# Mutational analysis of a nanobody designed against OhrR

The starting design is a 126-residue nanobody (VHH) modelled against a mostly helical face of OhrR, the hydroperoxide stress response transcriptional regulator from Limnobacter. All structures and effects described here are computed rather than measured by experiment.

Target sequence: MKFENPLALENQLCFSLYATSLAITQVYKPMLAALGLTFPQYLVMLILWKEDGVSLISIARQLGQQPGALTPVIKRMAEQGLLTRNRSSADERQLQIYLTETGKAIREQVVHVQSCVFEKCGMSPEELLRLKGELDELRDRLLEDTP

Starting design: QVQLVESGGGPVEAGGSLRLSCAASGRTSSIVYMAWFRQAPGKEREFLSVLFLELNTTSIADSVKGRFTMSRDPAKITVYLQMNGLKPEDTAVYYCAARVMIPLPGGDDYDTKYDWGQGTQVTVSS

Here is the predicted structure of the unmutated complex.
Amino acid sequence: MKFENPLALENQLCFSLYATSLAITQVYKPMLAALGLTFPQYLVMLILWKEDGVSLISIARQLGQQPGALTPVIKRMAEQGLLTRNRSSADERQLQIYLTETGKAIREQVVHVQSCVFEKCGMSPEELLRLKGELDELRDRLLEDTP
Amino acid sequence: QVQLVESGGGPVEAGGSLRLSCAASGRTSSIVYMAWFRQAPGKEREFLSVLFLELNTTSIADSVKGRFTMSRDPAKITVYLQMNGLKPEDTAVYYCAARVMIPLPGGDDYDTKYDWGQGTQVTVSS
């Protein structure tokens, strides 16, 4: 690719990251729908499958989101029977989030989703790990310099 | 709307087997998964199993793993719960449920329902 126009959209790293994020979300979308999940809900479930009983603030921090943006997602997942919200005795704003048995049961099916998505990427496991490592490093650098 | 009709409950001796059925009718194309629950007297409703229709895969609760299996009729929206090695503590009302999801405008969220059957009694005598 030539950089004959440095301001052209196709030459912008920020666009490449943005467009890739949208594209991979669209690949996940039909697979997650078969489990009754949206992509934001899937990310929340990944956190809870690792460690149940975490606060909404902790989930938001791990996802790089504001707690206020996550609140409606969590409320919706509770209404859908995927999780419950228990009030912390120390701080009512720091509700503890627990999986239901239905939410736990979905975990067993996630390997199928991940397998299908990895196949669509058309990259070897080694290539995917390298790309992930580069993206993680960039994100860490950007967050280190951000107040 | 989805209608769910359970059948196959009844009395059984300890160690025996039963096969429960749940037939779905109505707007079945909106069902994402079907599940079995049970509720013993004085206890909260307990999840037993779930079957994801598009994936045709199941998950079983640890409390009944090895004794209960869930399956479906490939030609119909009918799910089964095969219960083996029944014990008196398995006595409960067994419920079939269906998670119904309809995409909302905008494509990022769903209008969702959890439709329930009326339940079928399973009574395990000693």
């Amino acid at each position: 690719m030539k950089f004959e126009n440095p301001l052209a959209l196709e030459n912008q790293l920020c666009f490449s990251l943005y467009a890739t994020s949208l594209a991979i979300t669209q690949v996940y979308k039909p697979m997650l729908a078969a489990l009754g999940l949206t992509f934001p809900q899937y990310l929340v479930m990944l956190i809870l499958w690792k460690e149940d009983g975490v606060s909404l603030i902790s989930i938001a921090r791990q996802l790089g989101q504001q707690p206020g943006a996550l609140t409606p997602v969590i409320k919706r997942m509770a209404e859908q029977g995927l999780l419950t919200r228990n009030r912390s005795s120390a701080d009512e704003r720091q509700l503890q989030i627990y999986l239901t048995e239905t939410g736990k049961a979905i975990r067993e099916q996630v390997v199928h989703v991940q397998s299908c998505v990895f196949e669509k990427c058309g990259m070897s496991p080694e290539e995917l790990l390298r790309l992930k490592g580069e993206l993680d490093e960039l994100r860490d650098r950007l967050l280190e310099d951000t107040p | 709307q989805v209608q769910l009709v359970e059948s196959g409950g009844g009395p059984v001796e300890a160690g025996g087997s039963l096969r429960l059925s749940c037939a779905a009718s109505g707007r079945t194309s909106s069902i994402v998964y079907m599940a079995w629950f049970r509720q013993a007297p004085g206890k909260e409703r307990e999840f037993l199993s779930v079957l994801f229709l598009e994936l045709n895969t199941t998950s079983i609760a640890d409390s009944v793993k090895g004794r209960f299996t869930m399956s479906r009729d490939p030609a119909k929206i009918t799910v089964y719960l095969q219960m083996n090695g029944l014990k008196p503590e398995d006595t409960a009302v067994y419920y079939c449920a269906a998670r119904v999801m309809i995409p909302l405008p905008g494509g990022d969220d769903y209008d969702t329902k959890y439709d329930w059957g009326q339940g079928t009694q399973v009574t395990v005598s000693s």

Numbering is sequential along each chain and follows no antibody scheme. The binder's CDR2 lies against target Leu35 and the helix running from Glu101 to His112, where framework Phe47 also rests. CDR1 touches target Ala34, Leu35 and Thr102. CDR3 covers the target loop at Gly36 and Thr38 and reaches Lys29, Arg76 and Gln80. Each variant is built on, and compared with, the best design so far, called the reference.

## Phe52→Met

Carrying Phe52→Met in CDR2, the binder forms a predicted interaction weaker than that of the reference. Both side chains pack against target Leu35, Ile106 and Gln109, so the contacts alone do not explain the loss. A rigid ring may fill this largely nonpolar site better than a flexible chain. Phe52 stays.

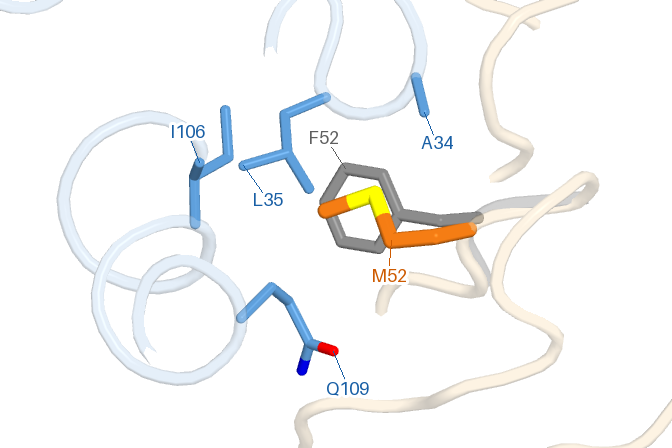
Phe52→Met near target Ala34, Leu35, Ile106 and Gln109, with the old side chain gray, the new one orange and target residues blue. Dashes in these pictures mark polar contacts in a single prediction; a bond that most other predictions lack is treated as absent in the text.

## Gly107→Tyr

Following Gly107→Tyr in CDR3, the binder is predicted to bind more weakly. The glycine backbone hydrogen-bonds to target Lys29, whereas tyrosine only grazes it, and new packing of binder Asp108 on that lysine does not compensate. The loop may need a backbone conformation that glycine adopts more easily. Gly107 is retained.

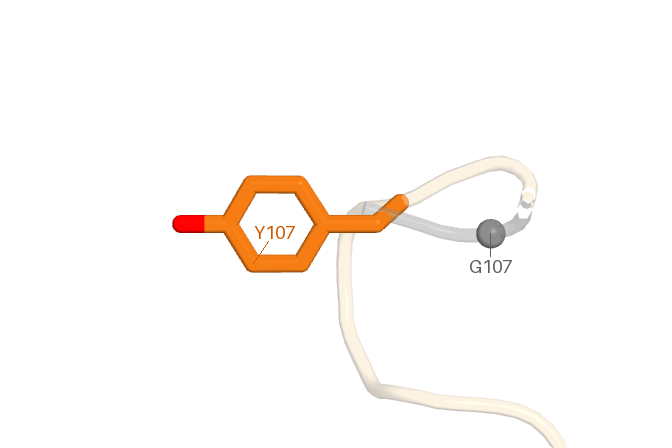
Gly107→Tyr, with no target residue close enough to be drawn.

## Ser59→Asp

Ser59→Asp in CDR2 is expected to make the binder looser than the reference. Serine hydrogen-bonds to target Glu108, Gln109 and the Ala105 backbone. Aspartate keeps only the packing on Ala105, and the backbone of binder Thr58 loses its bond to Gln109. A negative charge beside the target's Glu108 is a plausible cause. The mutation is dropped.

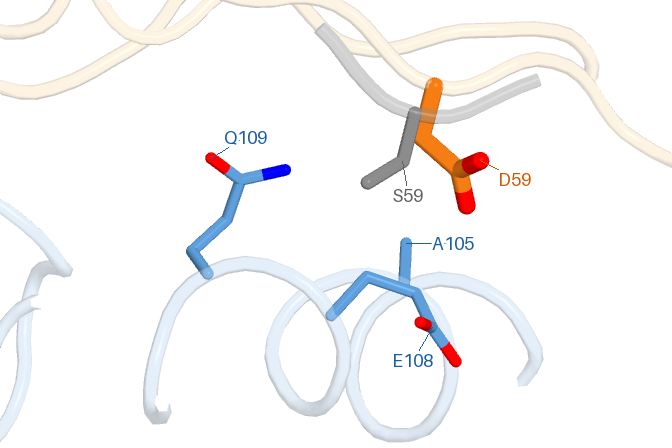
Ser59→Asp near target Ala105, Glu108 and Gln109.

## Tyr110→Lys

Following Tyr110→Lys in CDR3, the binder is modelled to hold the target less tightly. The tyrosine rests on target Thr38, while lysine finds no lasting partner. Binder Arg99 gains packing on target Gly36, but binder Gly107 loses its bond to Lys29. Removing the ring probably costs buried surface, and a positive charge may be unwelcome near target Lys29 and Arg76. Tyr110 stays.

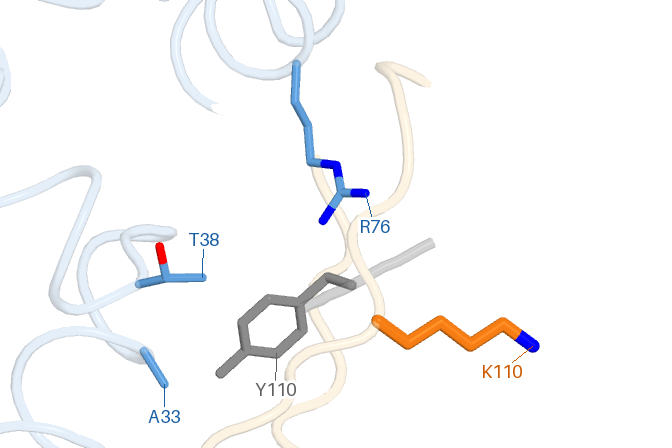
Tyr110→Lys near target Ala33, Thr38 and Arg76.

## Thr112→Phe

Against the reference, Thr112→Phe in CDR3 wins on predicted binding. Threonine packs only on target Gln80. Phenylalanine lies across target Ala33, Gly36 and Leu37, and its backbone hydrogen-bonds to Arg76 and Gln80. Because glycine has no side chain, this patch plausibly offers room for a flat ring.

Binder Asp108, Asp109 and Tyr110 also gain contacts with target Lys29, while binder Val32, Thr58 and Met101 lose contacts elsewhere. This variant becomes the reference.

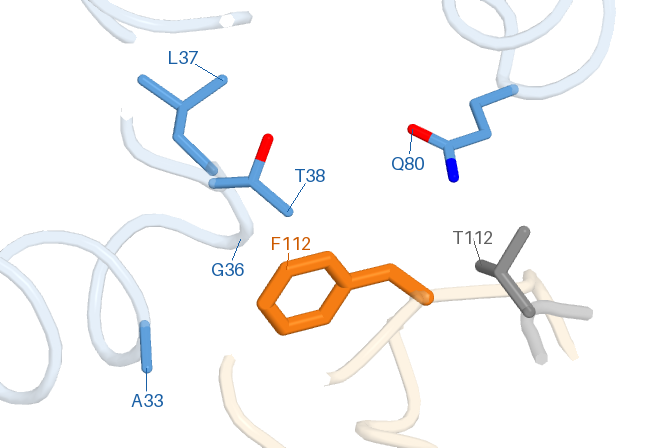
Thr112→Phe near target Ala33, Gly36, Leu37, Thr38 and Gln80.

## Tyr114→Asn

Tyr114→Asn in CDR3 makes for a better binder in the prediction. Tyrosine only brushes target Gln80 and Thr102, whereas asparagine hydrogen-bonds to the Gln80 backbone. Binder Arg99 gives up its own bond to that backbone and packs on target Gly36, and binder Val32 regains target Leu35. A short amide appears to suit this polar spot better than a poorly engaged ring. Asn114 is carried forward with Phe112.

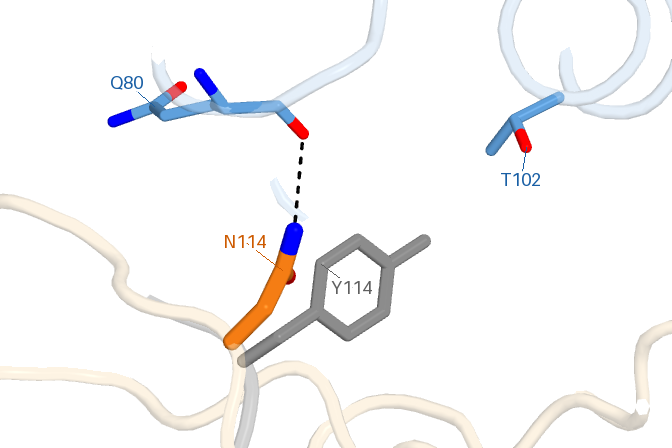
Tyr114→Asn near target Gln80 and Thr102.

## Glu54→Lys

With Glu54→Lys in CDR2, the computed interaction roughly matches that of the reference. Glutamate leans on target Ala34, and lysine makes no persistent contact. Tolerance of a charge reversal suggests that this position is peripheral. The reference keeps Glu54.

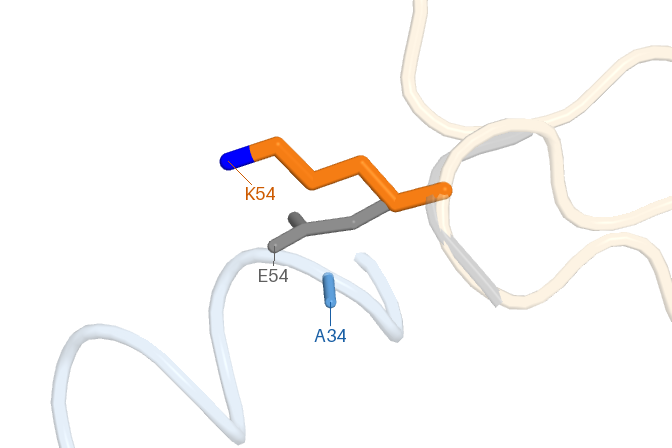
Glu54→Lys near target Ala34.

## Tyr33→Leu

Following Tyr33→Leu in CDR1, the binder is predicted to bind about as strongly as before. In the current reference the tyrosine packs on target Leu35, which leucine scarcely reaches. Binder Val32 and Ser59 lose some packing, while Arg99 recovers its bond to the backbone of target Gln80. The ring seems dispensable when another uncharged, hydrophobic residue replaces it. The mutation is not adopted.

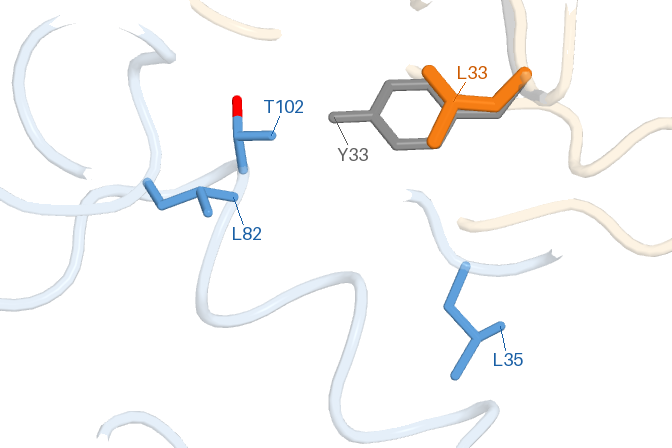
Tyr33→Leu near target Leu35, Leu82 and Thr102.

## Tyr33→Arg

Tyr33→Arg likely makes the binder looser than the reference. Arginine trades packing on target Leu35 for a hydrogen bond to its backbone. Binder Val32 loses both target Ala34 and Leu35, and binder Ser59 loses Ala105. Since leucine is tolerated here, the penalty probably comes from placing a long, charged side chain in mostly nonpolar surroundings. Tyr33 remains.

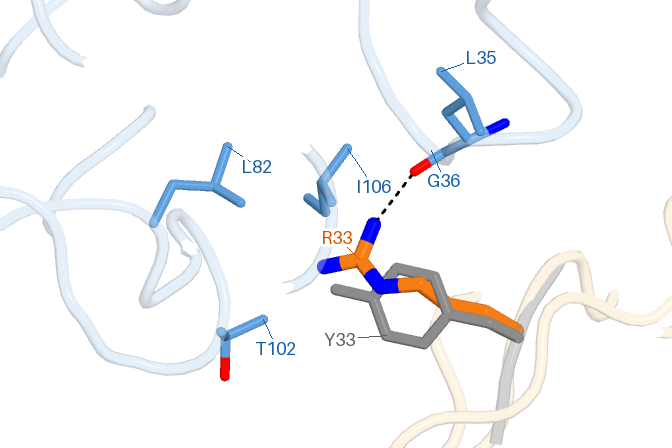
Tyr33→Arg near target Leu35, Gly36, Leu82, Thr102 and Ile106.

## Thr57→Leu

Following Thr57→Leu in CDR2, the binder is expected to bind less tightly. The threonine hydrogen-bonds to target Gln109, against which leucine can only pack, and binder Leu55 loses contact with target His112. The glutamine amide appears to prefer a small polar partner here. Thr57 is kept.

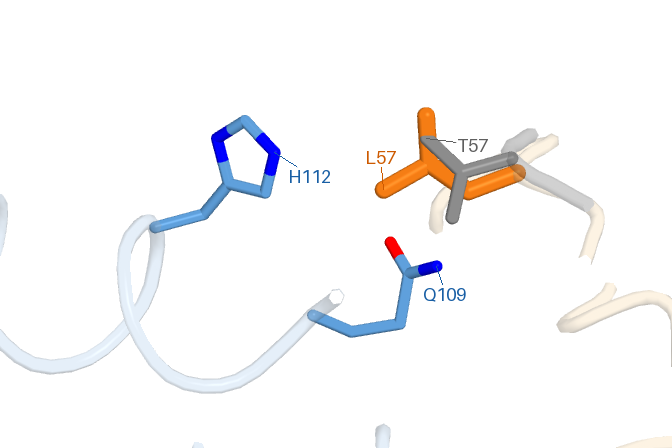
Thr57→Leu near target Gln109 and His112.

## Phe112→Met

Against the reference, Phe112→Met loses on predicted binding. The ring now covers target Gly36, Leu37 and Thr38, whereas methionine packs on Ala33 and Gly36. The backbone bonds to target Arg76 and Gln80 survive, but binder Val32 and Ser59 lose packing. Hydrophobicity alone seems insufficient, and the shape of the ring probably matters. Phe112 stays.

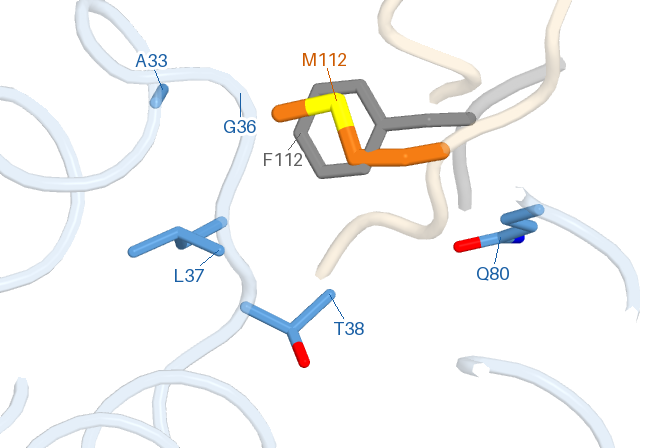
Phe112→Met near target Ala33, Gly36, Leu37, Thr38 and Gln80.

## Asp108→Thr

Asp108→Thr in CDR3 leaves predicted binding essentially unchanged. The salt bridge to target Lys29 gives way to a hydrogen bond from the binder's backbone. Neighbouring binder Asp109 may already supply the charge that this lysine needs. The reference retains Asp108.

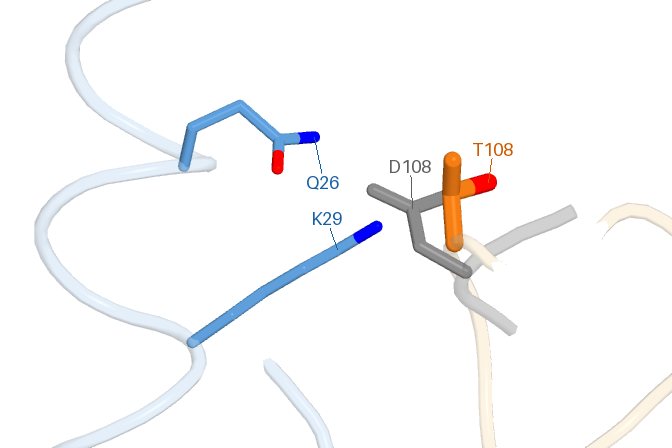
Asp108→Thr near target Gln26 and Lys29.

## Phe52→Ser, Arg99→Ile and Phe112→Gln

Carrying Phe52→Ser, Arg99→Ile and Phe112→Gln, the binder forms a far weaker predicted interaction than the reference. Ser52 abandons target Leu35, Ile106 and Gln109 and only skims Thr102. In CDR3, Ile99 still packs on target Gln80 but cannot make the arginine's hydrogen bonds to Gln80 and the Gly36 backbone. Gln112 hydrogen-bonds to target Gln41, Gln80 and the Gly36 backbone but no longer covers Leu37.

The binder shifts on the target, rearranging its CDR1 contacts and separating Phe47 from target Glu101. Losing both aromatic rings is a plausible cause, although the effects of the individual mutations cannot be separated. None is kept.

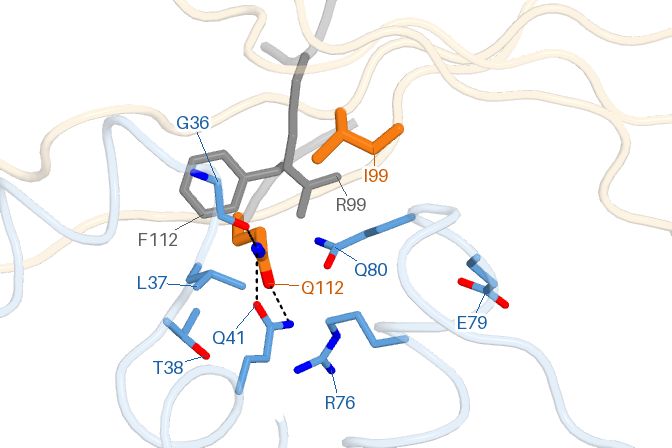
Phe112→Gln and Arg99→Ile near target Gly36, Leu37, Thr38, Gln41, Arg76, Glu79 and Gln80.

## Ser59→Ala

Following Ser59→Ala, the modelled binding is about as strong as before. By this stage the serine packs on target Ala105 and hydrogen-bonds to Glu108, while alanine makes only marginal contact with Ala105. The hydroxyl therefore appears to add little. This suggests that aspartate's penalty reflects its charge or size, although it was tested on an earlier reference. Ser59 stays.

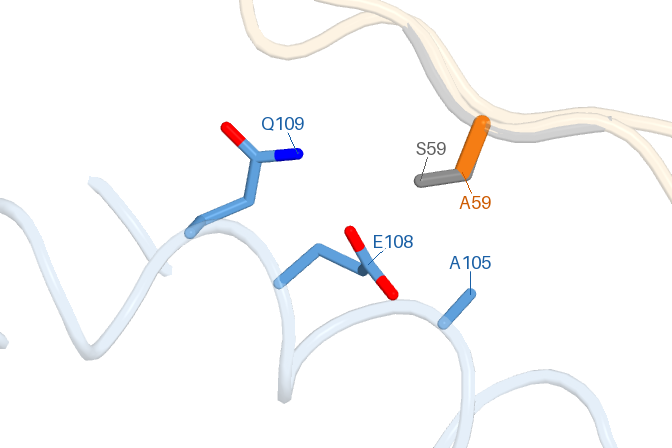
Ser59→Ala near target Ala105, Glu108 and Gln109.

## Phe112→Trp

Phe112→Trp is predicted to make the binder far looser than the reference. Tryptophan packs on target Ala33, Gly36, Leu37 and Gln80, though not Thr38. It keeps the backbone bonds to Arg76 and Gln80 and adds a hydrogen bond to the Gly36 backbone. These contacts do not explain so large a loss, but the bigger ring may fit only with strain. Phe112 is retained.

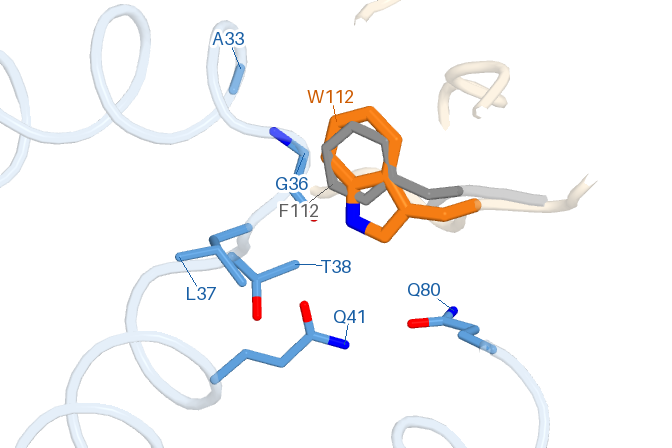
Phe112→Trp near target Ala33, Gly36, Leu37, Thr38, Gln41 and Gln80.

## Val32→Thr

Following Val32→Thr in CDR1, the binder is expected to bind about as tightly as the reference. Valine packs on target Ala34 and Leu35, while the similarly shaped threonine lightly touches Ala33, Ala34 and Gly36. The valine's packing seems to contribute little. The mutation is not carried forward.

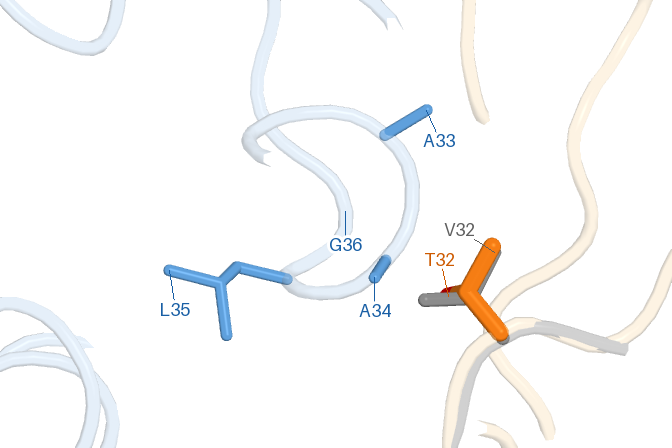
Val32→Thr near target Ala33, Ala34, Leu35 and Gly36.

## Val50→Ile, Leu55→Tyr and Arg99→Lys

Against the reference, the combination of Val50→Ile, Leu55→Tyr and Arg99→Lys wins on predicted binding. In CDR2, Ile50 remains at the margin, just reaching target Thr102 and Ala105. Leu55 packs only on target His112, whereas Tyr55 spans Ala34, Leu35 and His112 and hydrogen-bonds to the Met31 backbone. Lys99 replaces the arginine's contacts at target Gly36 and Gln80 with a bond to the Gln80 backbone.

Tyrosine's mix of packing and hydrogen bonding is an attractive explanation, but no variant isolates it. All three mutations are adopted.

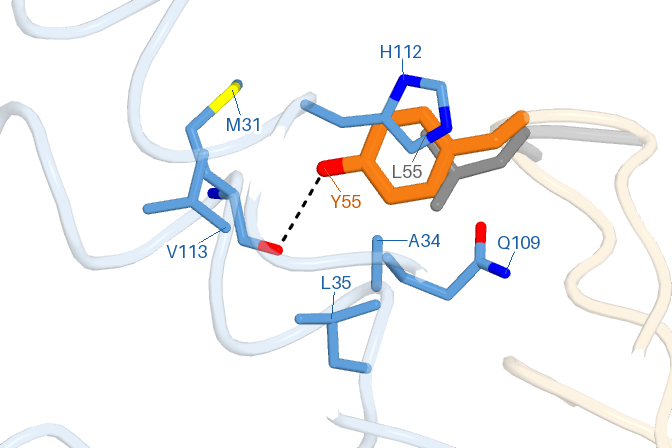
Leu55→Tyr near target Met31, Ala34, Leu35, Gln109, His112 and Val113.

## Final design

The best design carries Val50→Ile, Leu55→Tyr, Arg99→Lys, Thr112→Phe and Tyr114→Asn. Its predicted binding is far better than that of the starting design, and its interface is modelled with confidence.

Final sequence: QVQLVESGGGPVEAGGSLRLSCAASGRTSSIVYMAWFRQAPGKEREFLSILFLEYNTTSIADSVKGRFTMSRDPAKITVYLQMNGLKPEDTAVYYCAAKVMIPLPGGDDYDFKNDWGQGTQVTVSS

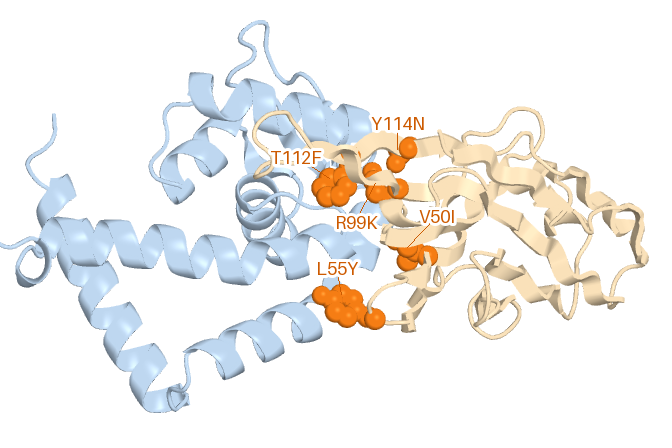
The final complex, with the target pale blue, the binder pale orange and the side chains that differ from the start as orange spheres.

## What the predictions favor

The predictions favor aromatic side chains of the right size around the target's Ala33 to Thr38 segment. Binder position 112 prefers phenylalanine over Gly36 and Leu37, ahead of threonine, methionine and especially tryptophan. Phe52 suits the site formed by target Leu35, Ile106 and Gln109, and Tyr110 suits Thr38. Tyr55, reaching from target Met31 to His112, is supported only as part of a combination.

Around these rings, compact polar residues are favored: binder Thr57 for target Gln109 and Asn114 for the Gln80 backbone, with glycine preserved at binder position 107. In the final model, binder Asp108 and Asp109 pair with target Lys29 and Asp111 with Arg76, although Asp108 appears replaceable.

Binder positions 32 and 54 tolerate the changes tried, as do 33 and 59 when the replacement is uncharged. The predictions argue against aspartate at 59 beside target Glu108, arginine at 33 and lysine at 110. They also argue against judging a side chain by its added contacts alone, since an extra hydrogen bond need not make up for a poor fit.